Mutations in a minibinder against an H-type lectin domain-containing protein

The target is an H-type lectin domain-containing protein from Verrucomicrobiota.

Target sequence: MNSSPVPWKVLSANVGVGILTEGWTLDVVYPDSMDARHFVGEVVFDSPFAAPPVVHLGLTGFDVDRRASARLSIKAQKITKLGFQAVITTWDATRVFSVEFEWLAIGA

Starting binder sequence: HKSEEEREEEFFELVDELVKIIKEAIKKADEEAQSILKKLLRLVDALKDISPRLRKRVLRKLSKRLKKLEKYFSEESRKKFNKAIEEMLELLEQ

In silico complex, binder last:
């Protein structure tokens, strides 16, 4: 049944980013480009994992310009035992003013 | 009393006043100050487009940032800026 216990570590936090965040540009639309636009936020774990954990992001809120469709994606990338990058993406004419999300990291 | 449309129009007029004040300060600023003031202008320009909840947060941040940037504004402009922020916050409380 249990050959050995594995110490599990669960870390989580709520994050808010937006037009008040340094480097935010997702509220700017470039008329000559329909390319995706990205914001990358760095997340550093308070306590490192022994190996890269599984990370899940949950969108909990957003504010977009009502004059265009809401187009928003959030994902984790470059996951290491020390942290990860939260990438927020929008595209076309969408302007994103703020995003709130929760992240959950599970590992050893 | 005023309708939501009338309050929105007054809010937009106050945003336009803030934009004028910041643009005048930018004209007199050196390159480093212009970069800082242009970031402030972008926040103010967004006030017309963001939700009422986010408007309150931005306006409070603008008050704090104005104190740090007071040397770029005349005393008269600072008074107008602060008064406009107070009026905009009052409109949002309706």
């Amino acid at each position: 049944m249990n050959s050995s216990p594995v110490p599990w570590k669960v870390l989580s936090a709520n994050v808010g980013v937006g037009i008040l965040t340094e480097g935010w540009t997702l509220d700017v639309v470039y008329p000559d480009s329909m390319d995706a636009r990205h914001f990358v936020g760095e997340v550093v774990f308070d306590s490192p994992f022994a190996a890269p954990p599984v990370v899940h992001l949950g969108l909990t809120g957003f504010d977009v310009d009502r004059r265009a469709s809401a187009r928003l994606s959030i994902k984790a990338q470059k996951i290491t035992k020390l942290g990860f990058q939260a990438v927020i993406t929008t595209w076309d004419a969408t302007r994103v003013f703020s995003v709130e999300f929760e992240w959950l990291a599970i590992g050893a | 009393h005023k309708s939501e449309e009338e309050r929105e129009e007054e809010f937009f007029e106050l945003v336009d006043e803030l934009v004028k004040i910041i643009k005048e300060a930018i004209k007199k600023a050196d390159e480093e100050a212009q970069s800082i003031l242009k970031k402030l202008l972008r926040l103010v320009d967004a006030l017309k487009d963001i939700s009422p909840r986010l408007r309150k947060r931005v306006l409070r941040k603008l008050s704090k940032r104005l104190k740090k940037l007071e040397k770029y504004f005349s005393e008269e402009s600072r008074k107008k800026f602060n008064k406009a922020i107070e009026e905009m916050l009052e409109l949002l409380e309706q």

All structures and binding outcomes described here are computed, not measured.

Round 1. R7L leaves predicted affinity for the target about as it is. Neither arginine nor leucine makes steady contact with the target from this site in the binder's helix 1, which probably explains why removing the charge matters little. The starting design remains the best so far.

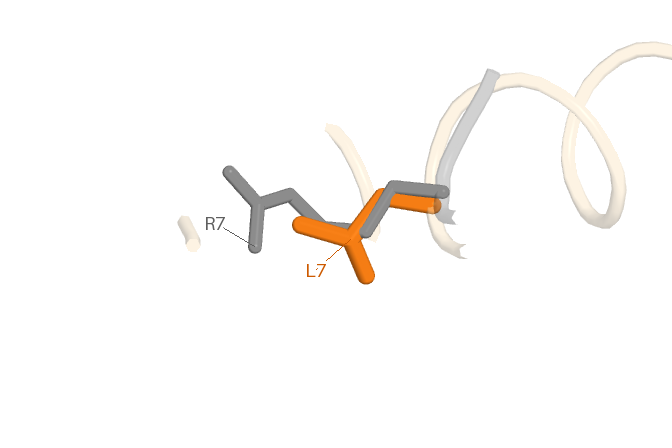
R7L, with no target residue near enough to draw; close-ups show old side chains in gray, new ones in orange and target residues in blue. Only one of the repeated predictions is pictured each time, with dashes for its possible hydrogen bonds; some don't hold up in repeat predictions, and the text doesn't count them.

Round 2. With R42E, L43F and L54Y, predicted affinity trails that of the best design so far. Beforehand, R42 in helix 2 forms a salt bridge with target D27 and a hydrogen bond to the backbone of target W24. Its neighbor L43 rests on target I19 and L20, and L54 in helix 3 on target D63 and F97. The variant cannot be placed reliably, so charge repulsion and aromatic crowding are only possible causes. The mutations are dropped.

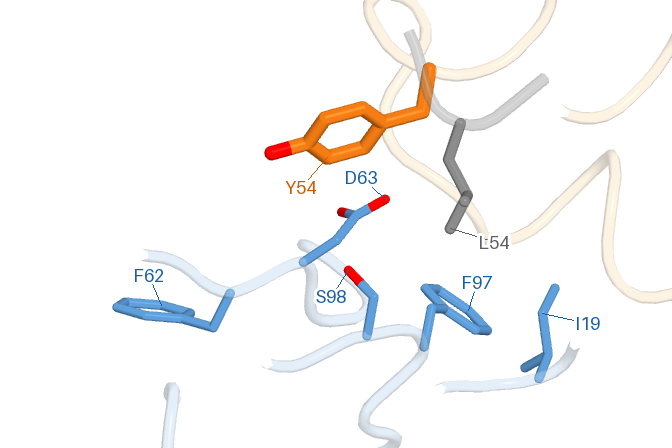
L54Y, with the variant laid onto the earlier design's pose, beside target I19, F62, D63, F97 and S98.

Round 3. For K48R, I50M and K61D together, the predicted change in binding is an increase. In helix 2, K48 has no steady partner, whereas R48 hydrogen-bonds through its backbone to target R66. Loop residue 50 still touches target I19 and F97, and residue 61 in helix 3 still touches target L20. Elsewhere, binder E8 gains a salt bridge with target R66, and binder D49 gains a backbone hydrogen bond to that arginine and packing against target D65. Binder V58 loses contact with target I19. Closer engagement of R66 may explain the gain, but no single mutation can be credited. All three are carried forward.

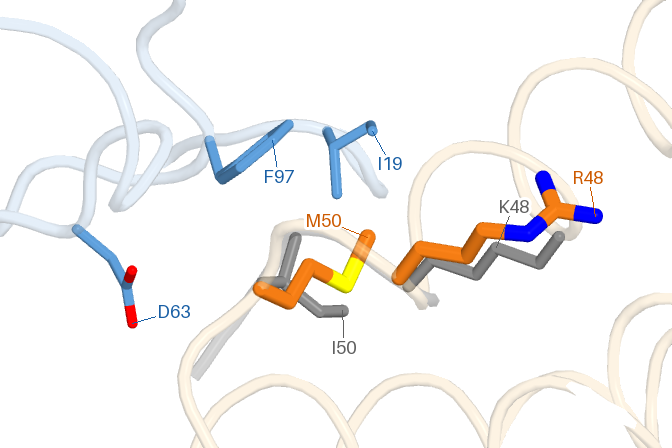
I50M and K48R, with target I19, D63 and F97.

Round 4. D49E improves predicted affinity. In helix 2, the aspartate forms salt bridges with target R67 and R95. Glutamate pairs with target R66 and R67 instead, loses the backbone bond to R66, and lies against R67 as well as target D65 and F97. Its extra methylene group may fit this patch better, although its charge remains close to the acidic D65. The mutation is kept.

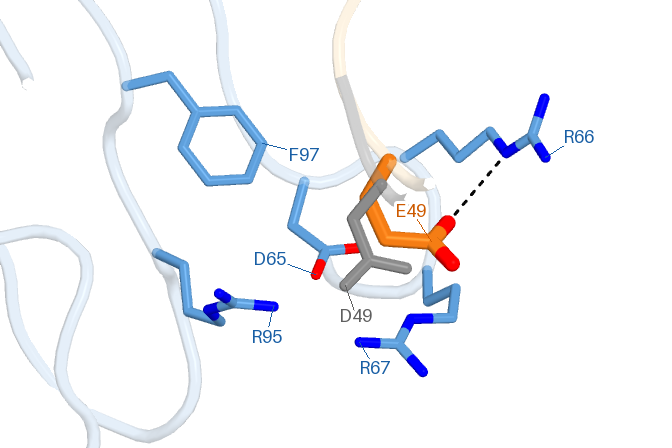
D49E, with target D65, R66, R67, R95 and F97.

Round 5. The L43T variant and the best design so far are predicted to bind about equally. Leucine covers target I19 and L20, while the smaller threonine only grazes I19. A new hydrogen bond from binder R65 to the backbone of target L20 may offset the lost hydrophobic packing. The binder keeps L43.

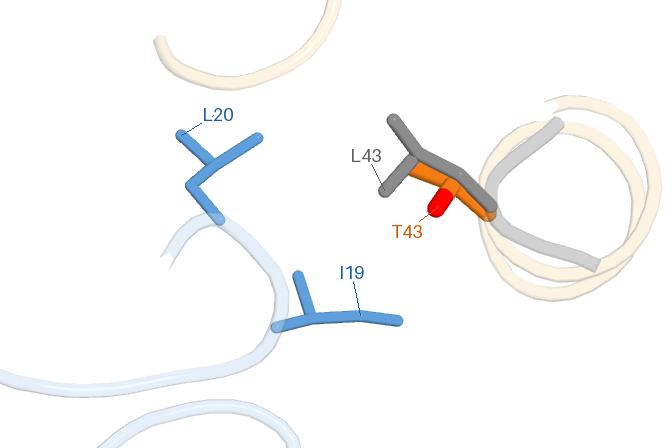
L43T, with target I19 and L20.

Round 6. The affinity computed for R53Y falls below that of the best design so far. Arginine in helix 3 forms a salt bridge with target E100, which tyrosine hardly reaches. Losing this charge pair is the likely cost, and R53 stays.

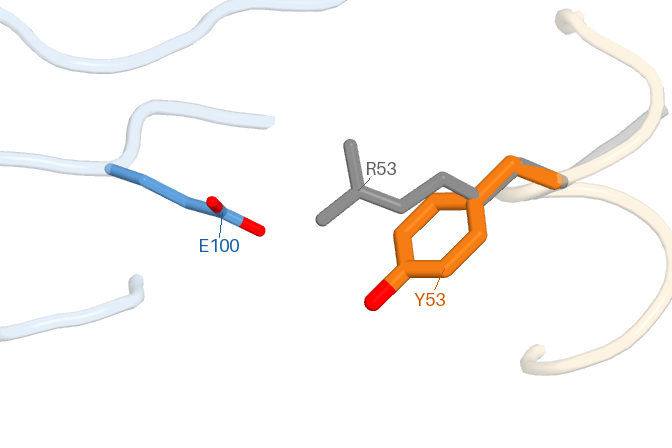
R53Y, with target E100.

Round 7. For R42K, A46L and V58T, the predicted change in binding is a large decrease. Before the change, binder R42 engages target W24, D27 and V28, A46 in helix 2 sits against target F97, and V58 in helix 3 meets target L20. The variant yields no dependable bound structure. Leucine may be too bulky at 46, or lysine may fail to reproduce arginine's hydrogen bonding, but the effects cannot be separated. None is retained.

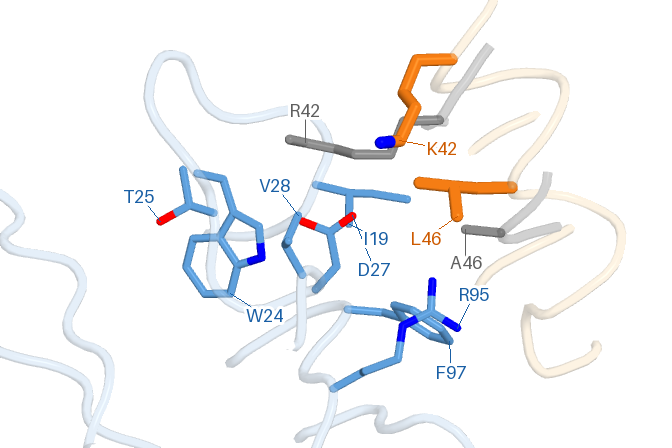
R42K and A46L, with target residues including W24, D27, V28 and F97.

Round 8. The variant carrying E49K, M50Q and L54F is predicted to bind far more weakly than the best design so far. All the original side chains touch target F97, and their replacements' contacts are unknown because the binder's placement is uncertain. Lysine would bring positive charge toward target R66 and R67, glutamine would put a polar group by target I19 and F97, and phenylalanine would add rigid bulk. Any of these could contribute, and the set is discarded.

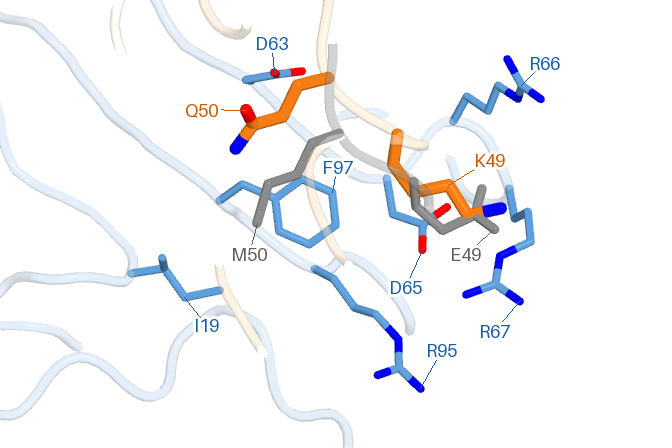
E49K and M50Q, with target residues including I19, R66, R67 and F97.

Round 9. Combining E49D, R53W and L54M greatly weakens predicted affinity. No trustworthy arrangement of the complex emerges to explain this. However, E49D reverses the favorable change of round 4, and R53W removes the charge that pairs with target E100, as in round 6. The effect of L54M cannot be read from this combination. The best design so far is unchanged.

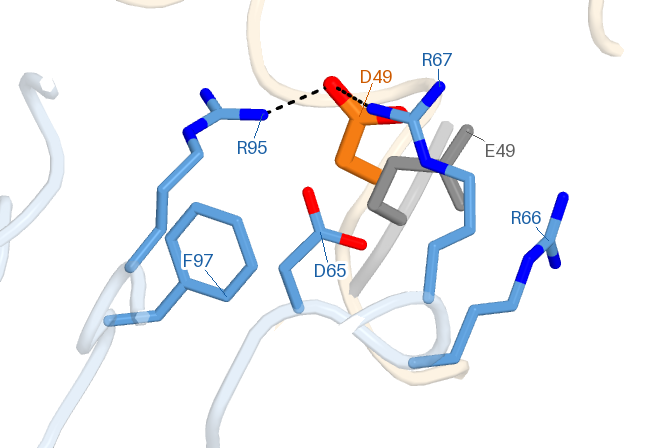
E49D, with target D65, R66, R67, R95 and F97.

Round 10. With A46S and L54M, predicted affinity exceeds that of the best design so far. Serine preserves alanine's contact with target F97 and adds a hydrogen bond to target R95. Methionine preserves leucine's packing against target D63 and F97 and also reaches target S98. A small hydroxyl group and a longer, flexible chain plausibly outweigh the lost contact between binder V58 and target L20, although neither mutation is tested alone. Both are carried forward.

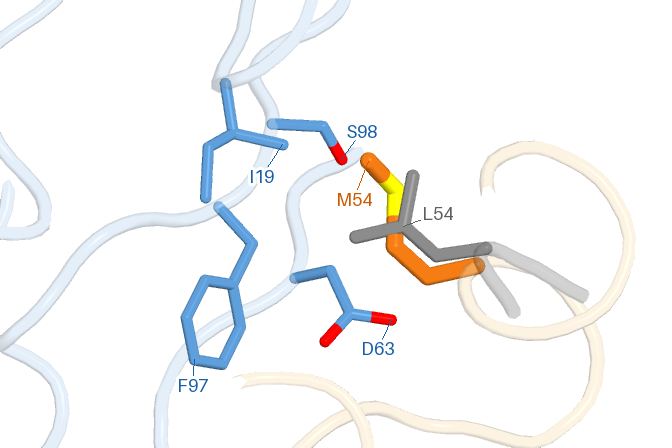
L54M, with target I19, D63, F97 and S98.

Round 11. R42Q with E49R produces a large decrease in predicted binding. Glutamine at 42 loses the bonds to target W24 and D27 and only brushes target V28. Arginine at 49 keeps its packing and makes a backbone hydrogen bond with target R66, but the salt bridge to target R67 gives way to like charges in close proximity. Both changes look electrostatically unfavorable, with their shares unresolved, and neither is kept.

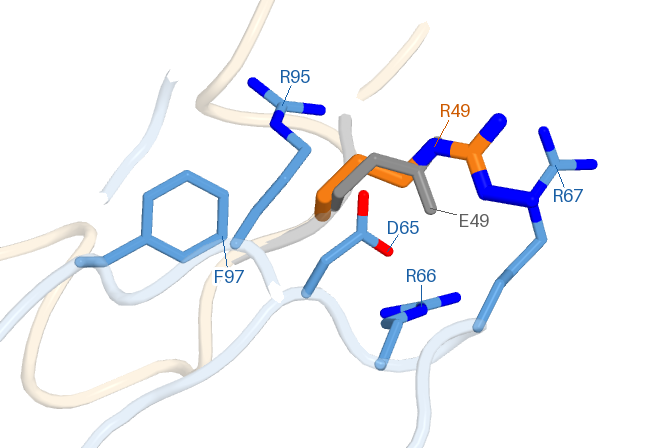
E49R, with target D65, R66, R67, R95 and F97.

Round 12. Against the best design so far, the M50Y variant is expected to bind far more weakly. Methionine in the binder's loop nestles against target I19 and F97, whereas the tyrosine variant has no well-defined position on the target. Since isoleucine also fits here, the site seems to accept aliphatic chains more readily than a large ring with a polar tip. M50 stays.

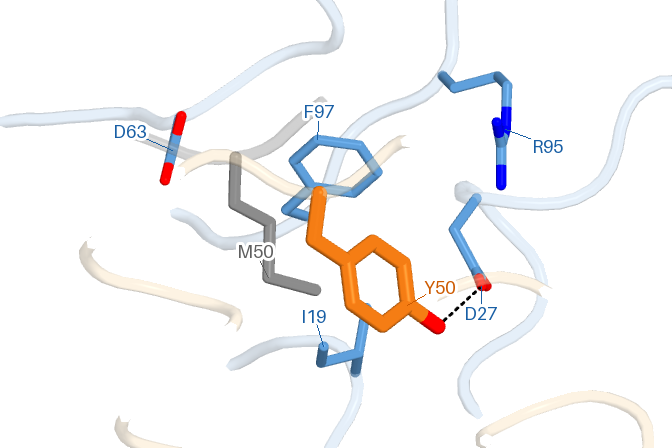
M50Y, with target I19, D27, D63, R95 and F97.

Round 13. E49I weakens predicted affinity. Isoleucine maintains packing against target D65, R67 and F97 and adds target R95, but cannot form glutamate's salt bridge with R67. Extra packing and relief from the like charge of D65 apparently do not repay the loss of that polar interaction. The mutation is dropped.

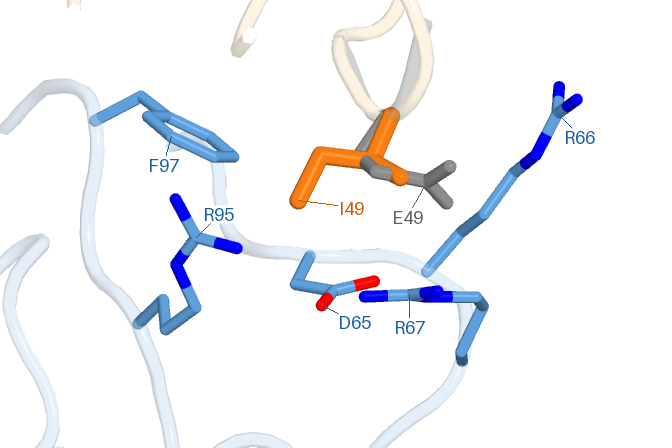
E49I, with target D65, R66, R67, R95 and F97.

Round 14. The affinity modelled for S51V with M54Q falls far short of that of the best design so far. In the loop, S51 hydrogen-bonds to target D63, while valine leans on target R66 instead. Glutamine at 54 forms its own hydrogen bond to D63 but leaves target F97 and S98. Binder R42, M50 and R53 also lose contact with target V28, I19 and E100, respectively. This suggests a broad disturbance that is not offset by binder K39 pairing with target E22 or binder R65 touching target L20. Neither mutation is retained.

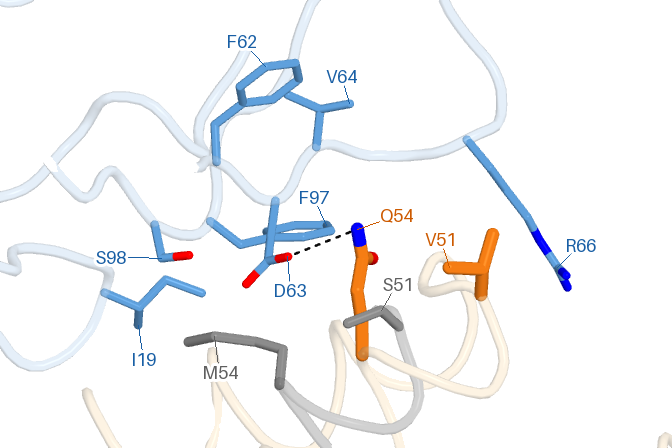
M54Q and S51V, with target residues including D63, R66, F97 and S98.

Round 15. For E49Y, the computed change in binding is an increase. Tyrosine lies against target D65, R67 and F97, as glutamate does, and replaces the salt bridge to R67 with a hydrogen bond. Binder S51 also gains a backbone hydrogen bond to target D63. Tyrosine probably benefits from keeping a polar link to R67 without placing negative charge beside D65. It is carried forward.

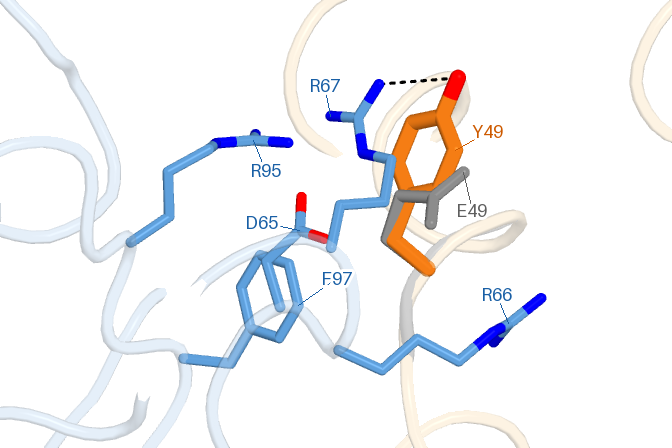
E49Y, with target D65, R66, R67, R95 and F97.

Round 16. The Y49L variant is predicted to bind much more weakly than the best design so far. Leucine contacts target D65, R67, R95 and F97 and makes a backbone bond with target R66, but loses the hydrogen bond to R67. Binder S46 loses its bond to target R95, and the backbones of binder R48 and S51 lose theirs to target R66 and D63. As with isoleucine, packing seems a poor substitute for polar bonding. Y49 stays.

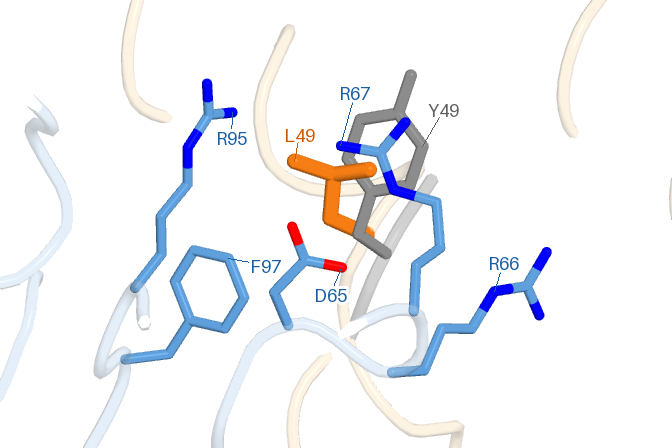
Y49L, with target D65, R66, R67, R95 and F97.

The best design overall comes from round 15. It carries A46S, K48R, D49Y, I50M, L54M and K61D relative to the start, is predicted to bind far better, and has a confidently modelled interface.

Final binder sequence: HKSEEEREEEFFELVDELVKIIKEAIKKADEEAQSILKKLLRLVDSLRYMSPRMRKRVLRDLSKRLKKLEKYFSEESRKKFNKAIEEMLELLEQ

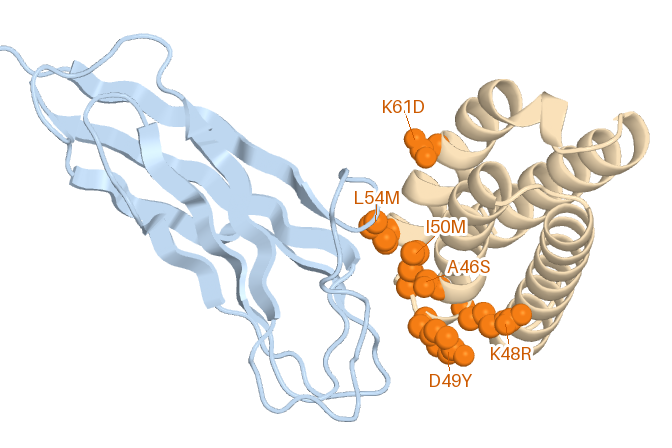
The final complex, with the target in pale blue, the binder in pale orange and side chains that differ from the start as orange spheres.

The predictions favor a binder that surrounds target F97 using positions 46, 49, 50 and 54. Position 49 does best when it both packs against and bonds to target R67, with tyrosine ahead of glutamate. A small residue at 46 and methionines at 50 and 54 complete the cluster, although S46, M50 and M54 each arrive alongside other mutations.

Around this center, the favored designs keep binder R42 for target W24 and D27, binder S51 for target D63, and binder R53 for target E100. Binder E8 and the backbone of R48 engage target R66. Binder L43, R57 and D61 cover target L20, with threonine tolerated at 43.

The predictions disfavor purely aliphatic residues at binder position 49 and tyrosine at 50 or 53. On the less direct evidence of combined mutations, they also argue against positive charge at 49, replacing R42 or S51, bulk at 46, glutamine at 50 or 54, and aromatic rings at 54.